# Antibody Fv mutants against a single-stranded DNA-binding protein

The target is mitochondrial single-stranded DNA-binding protein 1-A from Xenopus laevis.

Target sequence: STDSVILERSINKVQLLGRVGQDPVMRQAEGKNPVTIFSLATNELWRSGESETFHTAGDVNQKTTWHRISVFRPGLRDVAYQHVKKGARLLVEGKIDYGEYTDKNNVRRQATTIIADNIIFLSDLRDKL

Starting Fv, numbered sequentially along each chain: VH: QVQLQESGPGLVKPSETLSLTCTVSGFSLSVQLIHWVRQAPGKGLEWLGVILQNILNIYNTPFTSRLTISVDTSKNQFSLKLSSVTAADTAVYYCARESGTGHLHWGQGTLVTVSS VL: EIVLTQSPDFQSVTPKEKVTITCRASQSVNSFLHWYQQKPDQSPKLLIKHASTLESGIPSRFSGSGSGTDFTLTINSLEAEDAATYYCQQDLMLYATFGQGTKLEIK

Predicted starting complex, target first:
Amino acid sequence: STDSVILERSINKVQLLGRVGQDPVMRQAEGKNPVTIFSLATNELWRSGESETFHTAGDVNQKTTWHRISVFRPGLRDVAYQHVKKGARLLVEGKIDYGEYTDKNNVRRQATTIIADNIIFLSDLRDKL
Amino acid sequence: QVQLQESGPGLVKPSETLSLTCTVSGFSLSVQLIHWVRQAPGKGLEWLGVILQNILNIYNTPFTSRLTISVDTSKNQFSLKLSSVTAADTAVYYCARESGTGHLHWGQGTLVTVSS
Amino acid sequence: EIVLTQSPDFQSVTPKEKVTITCRASQSVNSFLHWYQQKPDQSPKLLIKHASTLESGIPSRFSGSGSGTDFTLTINSLEAEDAATYYCQQDLMLYATFGQGTKLEIK
């Protein structure tokens, strides 16, 4: 067997519970596999300190963060395209990707996305046990 | 179809703990956002909290020290406990399931009166 | 927190008239705003979801409009059974907030 060093995989895991901003779109660049894309909003209460609870006191700031969700895996990609709807509250599990692209002016830009591994449709009544 | 039914003691003495259950049917508890809302007689709706099993509990700020919301999947029940009650806690208590579009499906409500 | 303020608090209305109830949010809730009707001793009943979508089984005299911070519930020709208290609710956040309610009575 292979001997000396087995490199442990790093952990890149993101879990987001949020609300879909727009119906998903399917995009495909020439020569690439298609991707389903939608935005997911998370809304947080910020204050000084690092509370892990959502309890609030006094005057607080609310922050909305829009996350780009990209779904490449063929089965999940099609499920997302067909069933993710504007306004849905979803639990998305995946990984963060700090991608780059060159814009129409040949300027390199940063593009962060969450590559989804799983999408859980909250309040789905068809998921009976 | 999907049903939500609150049940509770009807009458609770001051300083005691109010305990309510919400019995659900027609869906899996593990993927549902369940809210608790109350309404004092003649008053408006007051949100108490929300639970998603094994993911999060969020409580309205005035209640953080007295309120516990939990789930028991073996009984298909959500529970609310509110400690140290006073007459101000007299209200109809509702559980409600959040739909996929974010609006609420309400139970019938159960009146809890806090009095000596 | 997102505060919803309804107007008016109370309105006495003649049957067949048009009634308008407003809900103003302290910050944008996009279109994540719902309207409920509540009659005495009943739980709230959904009328309008997502600002403007009429719930199945609700009479077409009810309609909703708006986005962002300003929302309106309209009853185009009031009927006697529409006497009730009306609430708006935001669900942009995981916590819900409700307007204080608008009570409609029939003259």

All structures and binding outcomes here are computed predictions, not measurements.

## Mutant 1

Re: VH p.Asn57Thr with VL p.Met93Ile — predicted to bind more loosely than the starting design, which remains the current lead. VL Met93 rests against target Asn43 and hydrogen-bonds through its backbone to target Arg89, while VH Asn57 has no lasting contact. The mutant cannot be placed reliably, so contacts do not explain the loss.

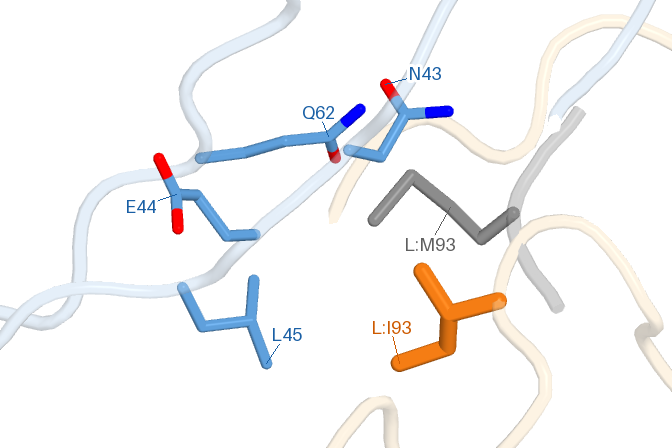
VL p.Met93Ile near target Asn43, Leu45 and Gln62, with the old side chain gray, the new one orange and target residues blue. Throughout, dashed lines are the polar contacts of just the one model drawn; the text follows the consensus of the predictions, so the two can differ.

## Mutant 2

Once VH p.Val31Tyr and VL p.Tyr95Ser are made, binding is expected to increase, and both carry forward. VH Tyr31 keeps valine's backbone hydrogen bond to target Ser123 and adds packing against target Ile120 and Leu122. VL Ser95 gives up tyrosine's hydrogen bond to target Gln62, which VL Gln27 now contacts. The larger ring covering hydrophobic side chains plausibly helps, although neither replacement is tested alone.

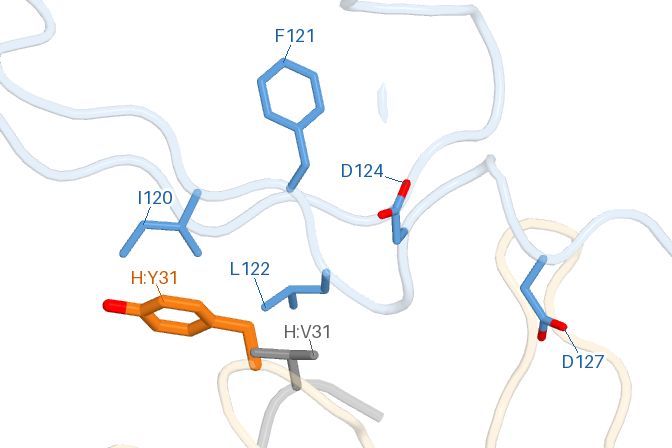
VH p.Val31Tyr near target Ile120, Phe121 and Leu122.

## Mutant 3

The VH p.Ser99Gly mutant is a keeper, predicted to bind better, and becomes the current lead. Serine and glycine both merely graze target Ser123. The gains appear elsewhere: the VH Leu33 backbone bonds to target Ser123, VH Thr101 meets target Gly87, and VL Ser31 hydrogen-bonds to target Lys86. Glycine's small size and flexibility may let CDR-H3 and its neighbors settle closer.

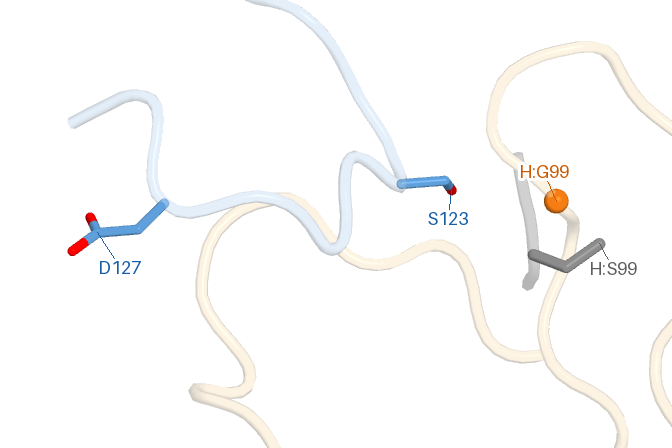
VH p.Ser99Gly near target Ser123 and Asp127.

## Mutant 4

Entry for VL p.Asn30Leu with VL p.Leu94Tyr. Predicted outcome: a large loss of affinity. VL Leu30 loses asparagine's contact with target Trp66. VL Tyr94 keeps leucine's packing against target Leu17 and Arg89 and adds hydrogen bonds to both, but VH Tyr31 and Leu33 lose their bonds to target Ser123. The bulkier ring may gain locally while displacing VH.

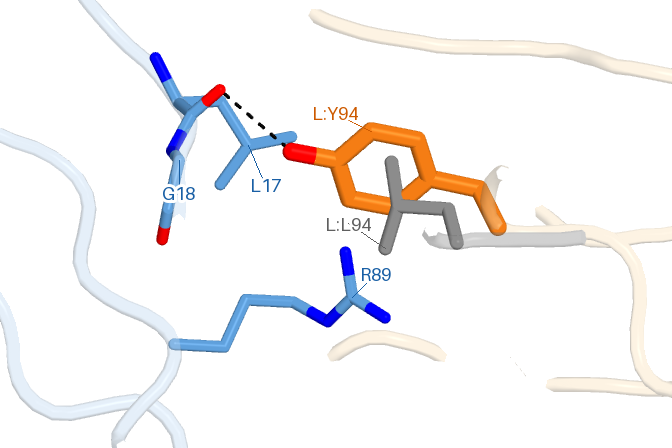
VL p.Leu94Tyr near target Leu17, Gly18 and Arg89.

## Mutant 5

With VL p.Ser31Ile, p.Phe32Leu and p.Asp91Thr, the modelled interaction loses much strength against the current lead. VL Ile31 cannot make serine's hydrogen bond to target Lys86, while VL Leu32 still lies against target Arg19 and Gly87. VL Thr91 retains the backbone bonds but loses the salt bridge to target Arg19. Removing polar partners from this basic patch is a likely cost.

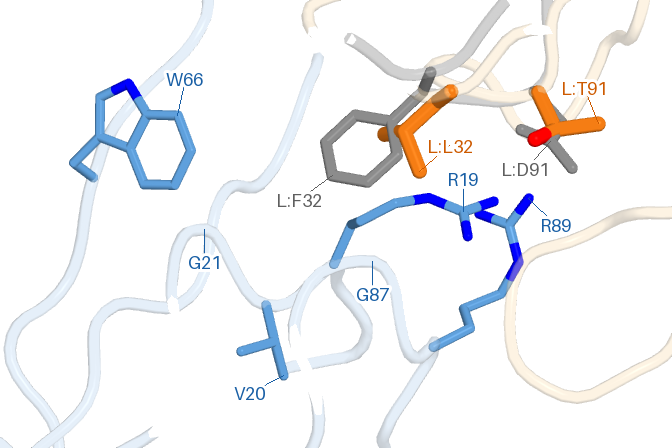
VL p.Phe32Leu and p.Asp91Thr near target Arg19, Gly87 and Arg89.

## Mutant 6

Re: VH p.Thr101Phe — predicted to bind about as well as the current lead, which stays. Threonine contacts target Gly87, and the ring also reaches target Lys85, Ala88, Lys128 and Leu129. VH Arg97 gains a salt bridge to target Asp127, but VH Tyr31 and Gln32 lose contacts with target Ser123. Gains and losses appear to cancel.

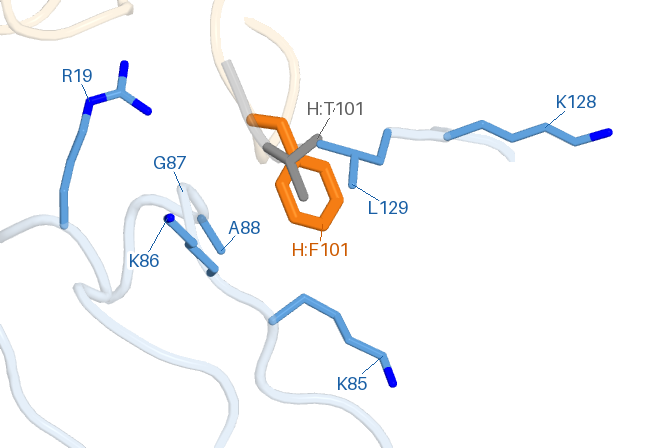
VH p.Thr101Phe near target Lys85, Gly87, Ala88, Lys128 and Leu129.

## Mutant 7

Once VL p.Asp91Asn and p.Leu92Asn are introduced, binding is expected to fall far below that of the current lead. Neutral VL Asn91 offers target Arg19 a hydrogen bond in place of a salt bridge. VL Asn92 loses leucine's backbone bond to target Asn43, and the Fv shifts. Lost charge pairing may matter, but the two effects cannot be separated.

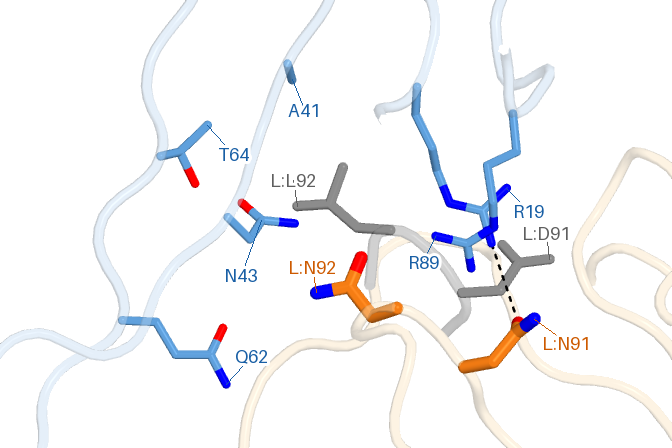
VL p.Asp91Asn and p.Leu92Asn near target Arg19, Asn43 and Arg89.

## Mutant 8

The mutant with VH p.Gly100Asn, VL p.Asp91Tyr and VL p.Met93Leu is dropped, as predicted binding is far worse. VH Asn100 loses glycine's backbone bond to target Ser123. VL Tyr91 leans on target Arg19 without a salt bridge, and both VL positions lose their backbone bonds to target Arg89. New packing by VH Leu52 and Leu56 against target Leu17 apparently cannot compensate.

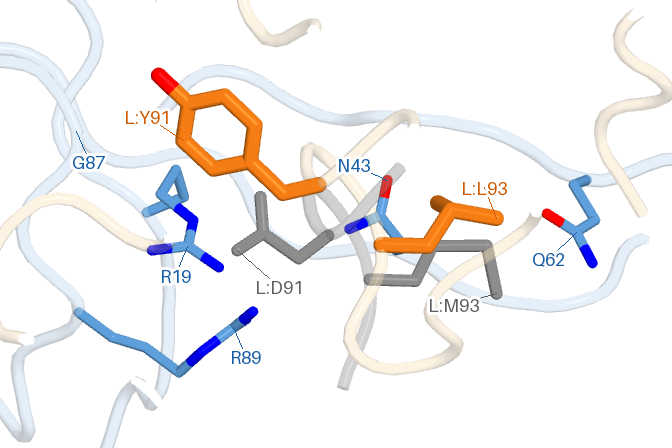
VL p.Asp91Tyr and p.Met93Leu near target Arg19, Asn43 and Arg89.

## Mutant 9

Entry for VH p.Leu33Phe with VH p.Gly99Glu. Predicted outcome: a steep loss of affinity. VH Phe33 still contacts target Leu122 and adds target Leu17 and Arg89, but loses the backbone bond to target Ser123. VH Glu99, like glycine, only brushes that serine, and VH Thr101 leaves target Gly87. Both lost contacts first appear with VH Gly99, suggesting that added bulk undoes that fit.

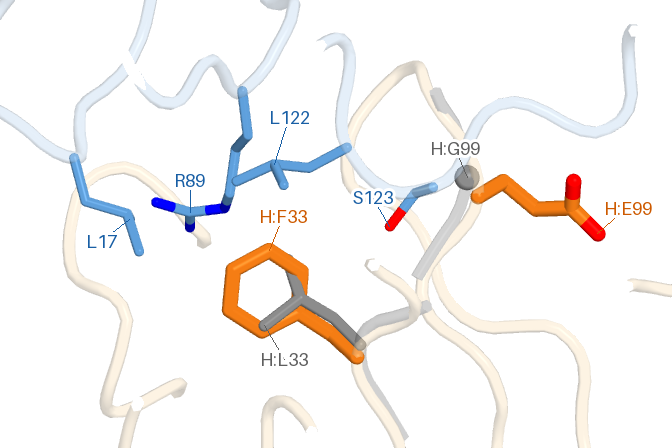
VH p.Leu33Phe and p.Gly99Glu near target Leu17, Arg89, Leu122 and Ser123.

## Mutant 10

With VH p.Gln32Trp, p.Glu98Asp and p.Thr101Phe, the modelled interaction gains strength over the current lead, and all three carry forward. Where VH Gln32 contacts target Ser123 and Asp124, tryptophan's broad ring extends along the helix to target Arg126 and Asp127. The shorter VH Asp98 surrenders salt bridges to target Arg19 and Arg89, and VH Phe101 meets target Ala88 instead of Gly87.

The Fv repositions, pairing VH Arg97 with target Asp124 and the VH Tyr31 backbone with target Arg126. This hold on the helix may outweigh the lost bridges, though the gain belongs to the combination.

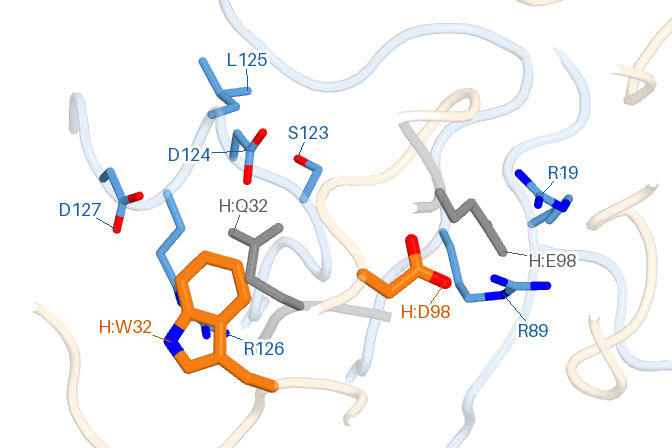
VH p.Gln32Trp and p.Glu98Asp near target Arg19, Arg89 and Ser123 through Asp127.

## Mutant 11

Re: VL p.Leu92Glu — predicted to bind far more loosely. In the current lead, the VL Leu92 backbone bonds to target Arg89, which glutamate scarcely reaches despite its opposite charge. VH Tyr31 and Trp32 also lose contacts around the target helix. An acid here may disturb how CDR-L3 sits, with effects across the interface.

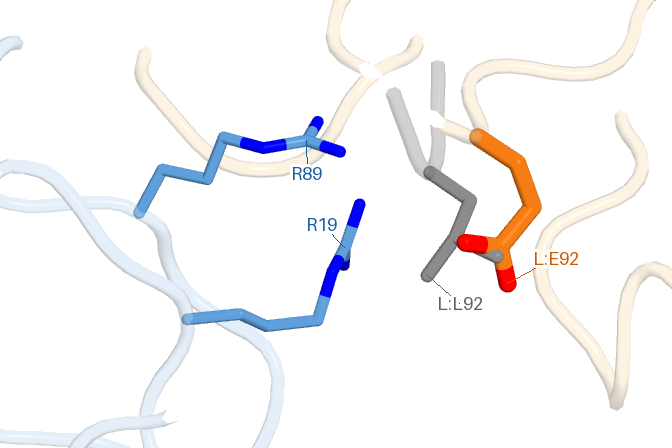
VL p.Leu92Glu near target Arg19 and Arg89.

## Mutant 12

Once VH p.Ser30Lys, p.Trp32Gln and p.Phe101Tyr are combined, binding is expected to decrease sharply. VH Lys30 loses serine's faint contact with target Arg126, and VH Tyr101 adds target Gly87 to Ala88. VH Gln32 only skims target Leu122 and Asp124, the Fv moves, and VH Arg97 loses its bridge to target Asp127. Losing tryptophan's broad packing is a plausible cause, though not isolated here.

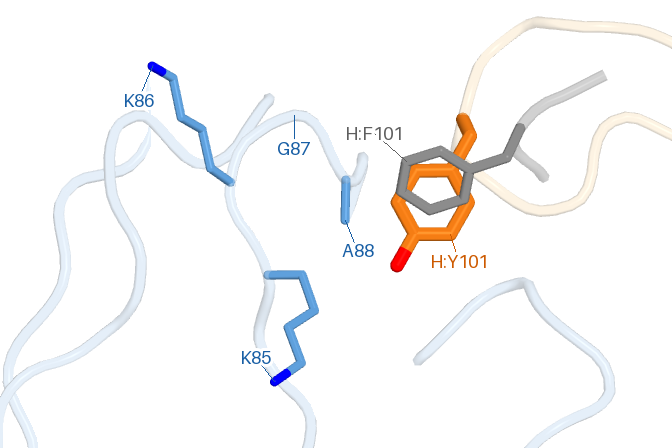
VH p.Phe101Tyr near target Lys85 through Ala88.

## Mutant 13

The mutant with VH p.Trp32Tyr, VH p.Phe101Tyr and VL p.Asp91Glu is dropped, with far worse predicted binding. These conservative replacements alter the residues facing the target's helix, Ala88 and Arg19, respectively. No dependable arrangement of the complex emerges, so the cause remains open.

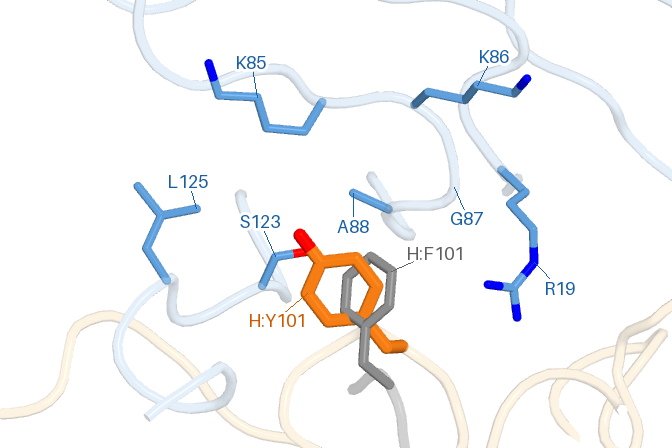
VH p.Phe101Tyr near target Arg19, Gly87, Ala88 and Leu125.

## Mutant 14

Entry for VL p.Phe32Leu with VL p.Leu92Asp. Predicted outcome: a large loss of affinity. In the current lead, VL Phe32 covers target Arg19 and Gly87, and VL Leu92 bonds to target Arg89. The mutant's placement is too uncertain to read contacts, but the result echoes that of glutamate at VL 92.

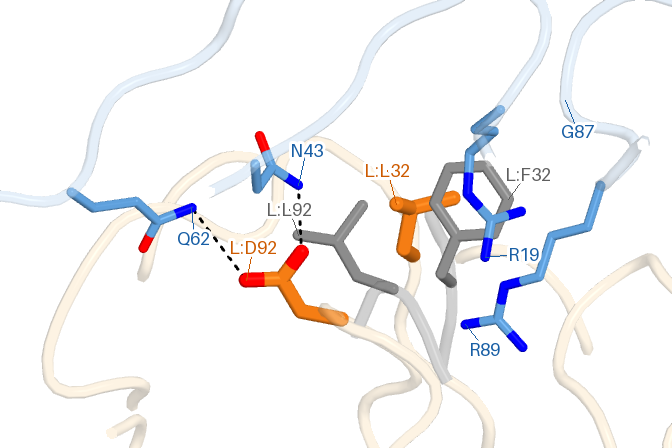
VL p.Phe32Leu and p.Leu92Asp near target Arg19, Gly87 and Arg89.

## Mutant 15

With VH p.Trp32Arg, the computed interaction is far weaker than that of the current lead. Arginine could in principle pair with target Asp124 or Asp127, but it bonds to the backbone of target Phe121 instead. Tryptophan's packing disappears, the Fv shifts, and VH Tyr31, Arg97 and His105 lose polar contacts with the helix. This single replacement suggests that the ring supports the surrounding network.

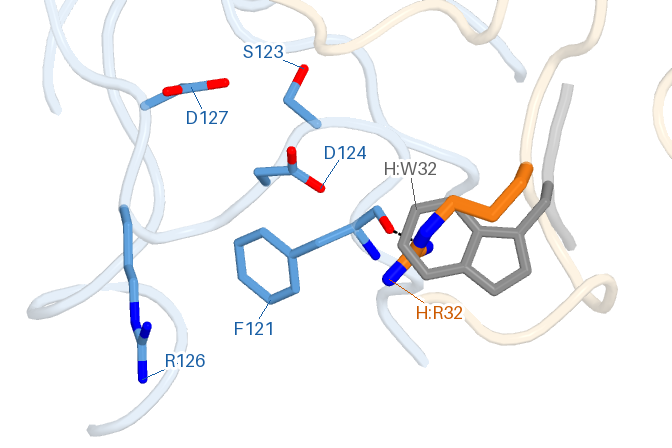
VH p.Trp32Arg near target Phe121, Asp124, Arg126 and Asp127.

## Final design and target preferences

Mutant 10 is the best overall, with a confidently modelled interface and far better predicted binding than the start. It carries VH p.Val31Tyr, p.Gln32Trp, p.Glu98Asp, p.Ser99Gly and p.Thr101Phe, plus VL p.Tyr95Ser.

Final sequence: VH: QVQLQESGPGLVKPSETLSLTCTVSGFSLSYWLIHWVRQAPGKGLEWLGVILQNILNIYNTPFTSRLTISVDTSKNQFSLKLSSVTAADTAVYYCARDGGFGHLHWGQGTLVTVSS VL: EIVLTQSPDFQSVTPKEKVTITCRASQSVNSFLHWYQQKPDQSPKLLIKHASTLESGIPSRFSGSGSGTDFTLTINSLEAEDAATYYCQQDLMLSATFGQGTKLEIK

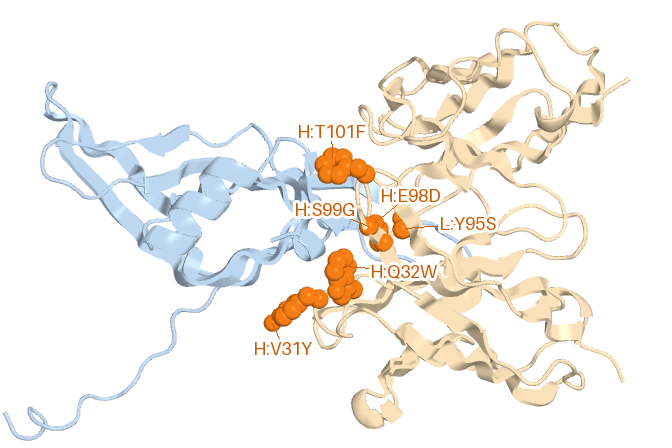
The final complex, with the target pale blue, the binder pale orange and side chains that differ from the start as orange spheres.

Around the target helix, the predictions favor broad aromatics backed by polar partners. VH Trp32 spans target Ser123, Asp124, Arg126 and Asp127, VH Arg97 pairs with both aspartates, and VH Tyr31 covers target Leu91 and Ile120 on nearby strands. Glycine is favored at VH 99, where the backbone bonds to target Asp124.

At target Arg19 and Arg89, they favor retaining aromatic VL Phe32, the short acid VL Asp91, and hydrophobic VL Leu92, Met93 and Leu94, with backbone hydrogen bonds making many of the links. Except at VL 92, this evidence comes from combined replacements.

The predictions disfavor replacing VH Trp32 or placing an acid at VL 92, even where charges look complementary. Extra packing that comes at the expense of backbone hydrogen bonds also tends to fare poorly.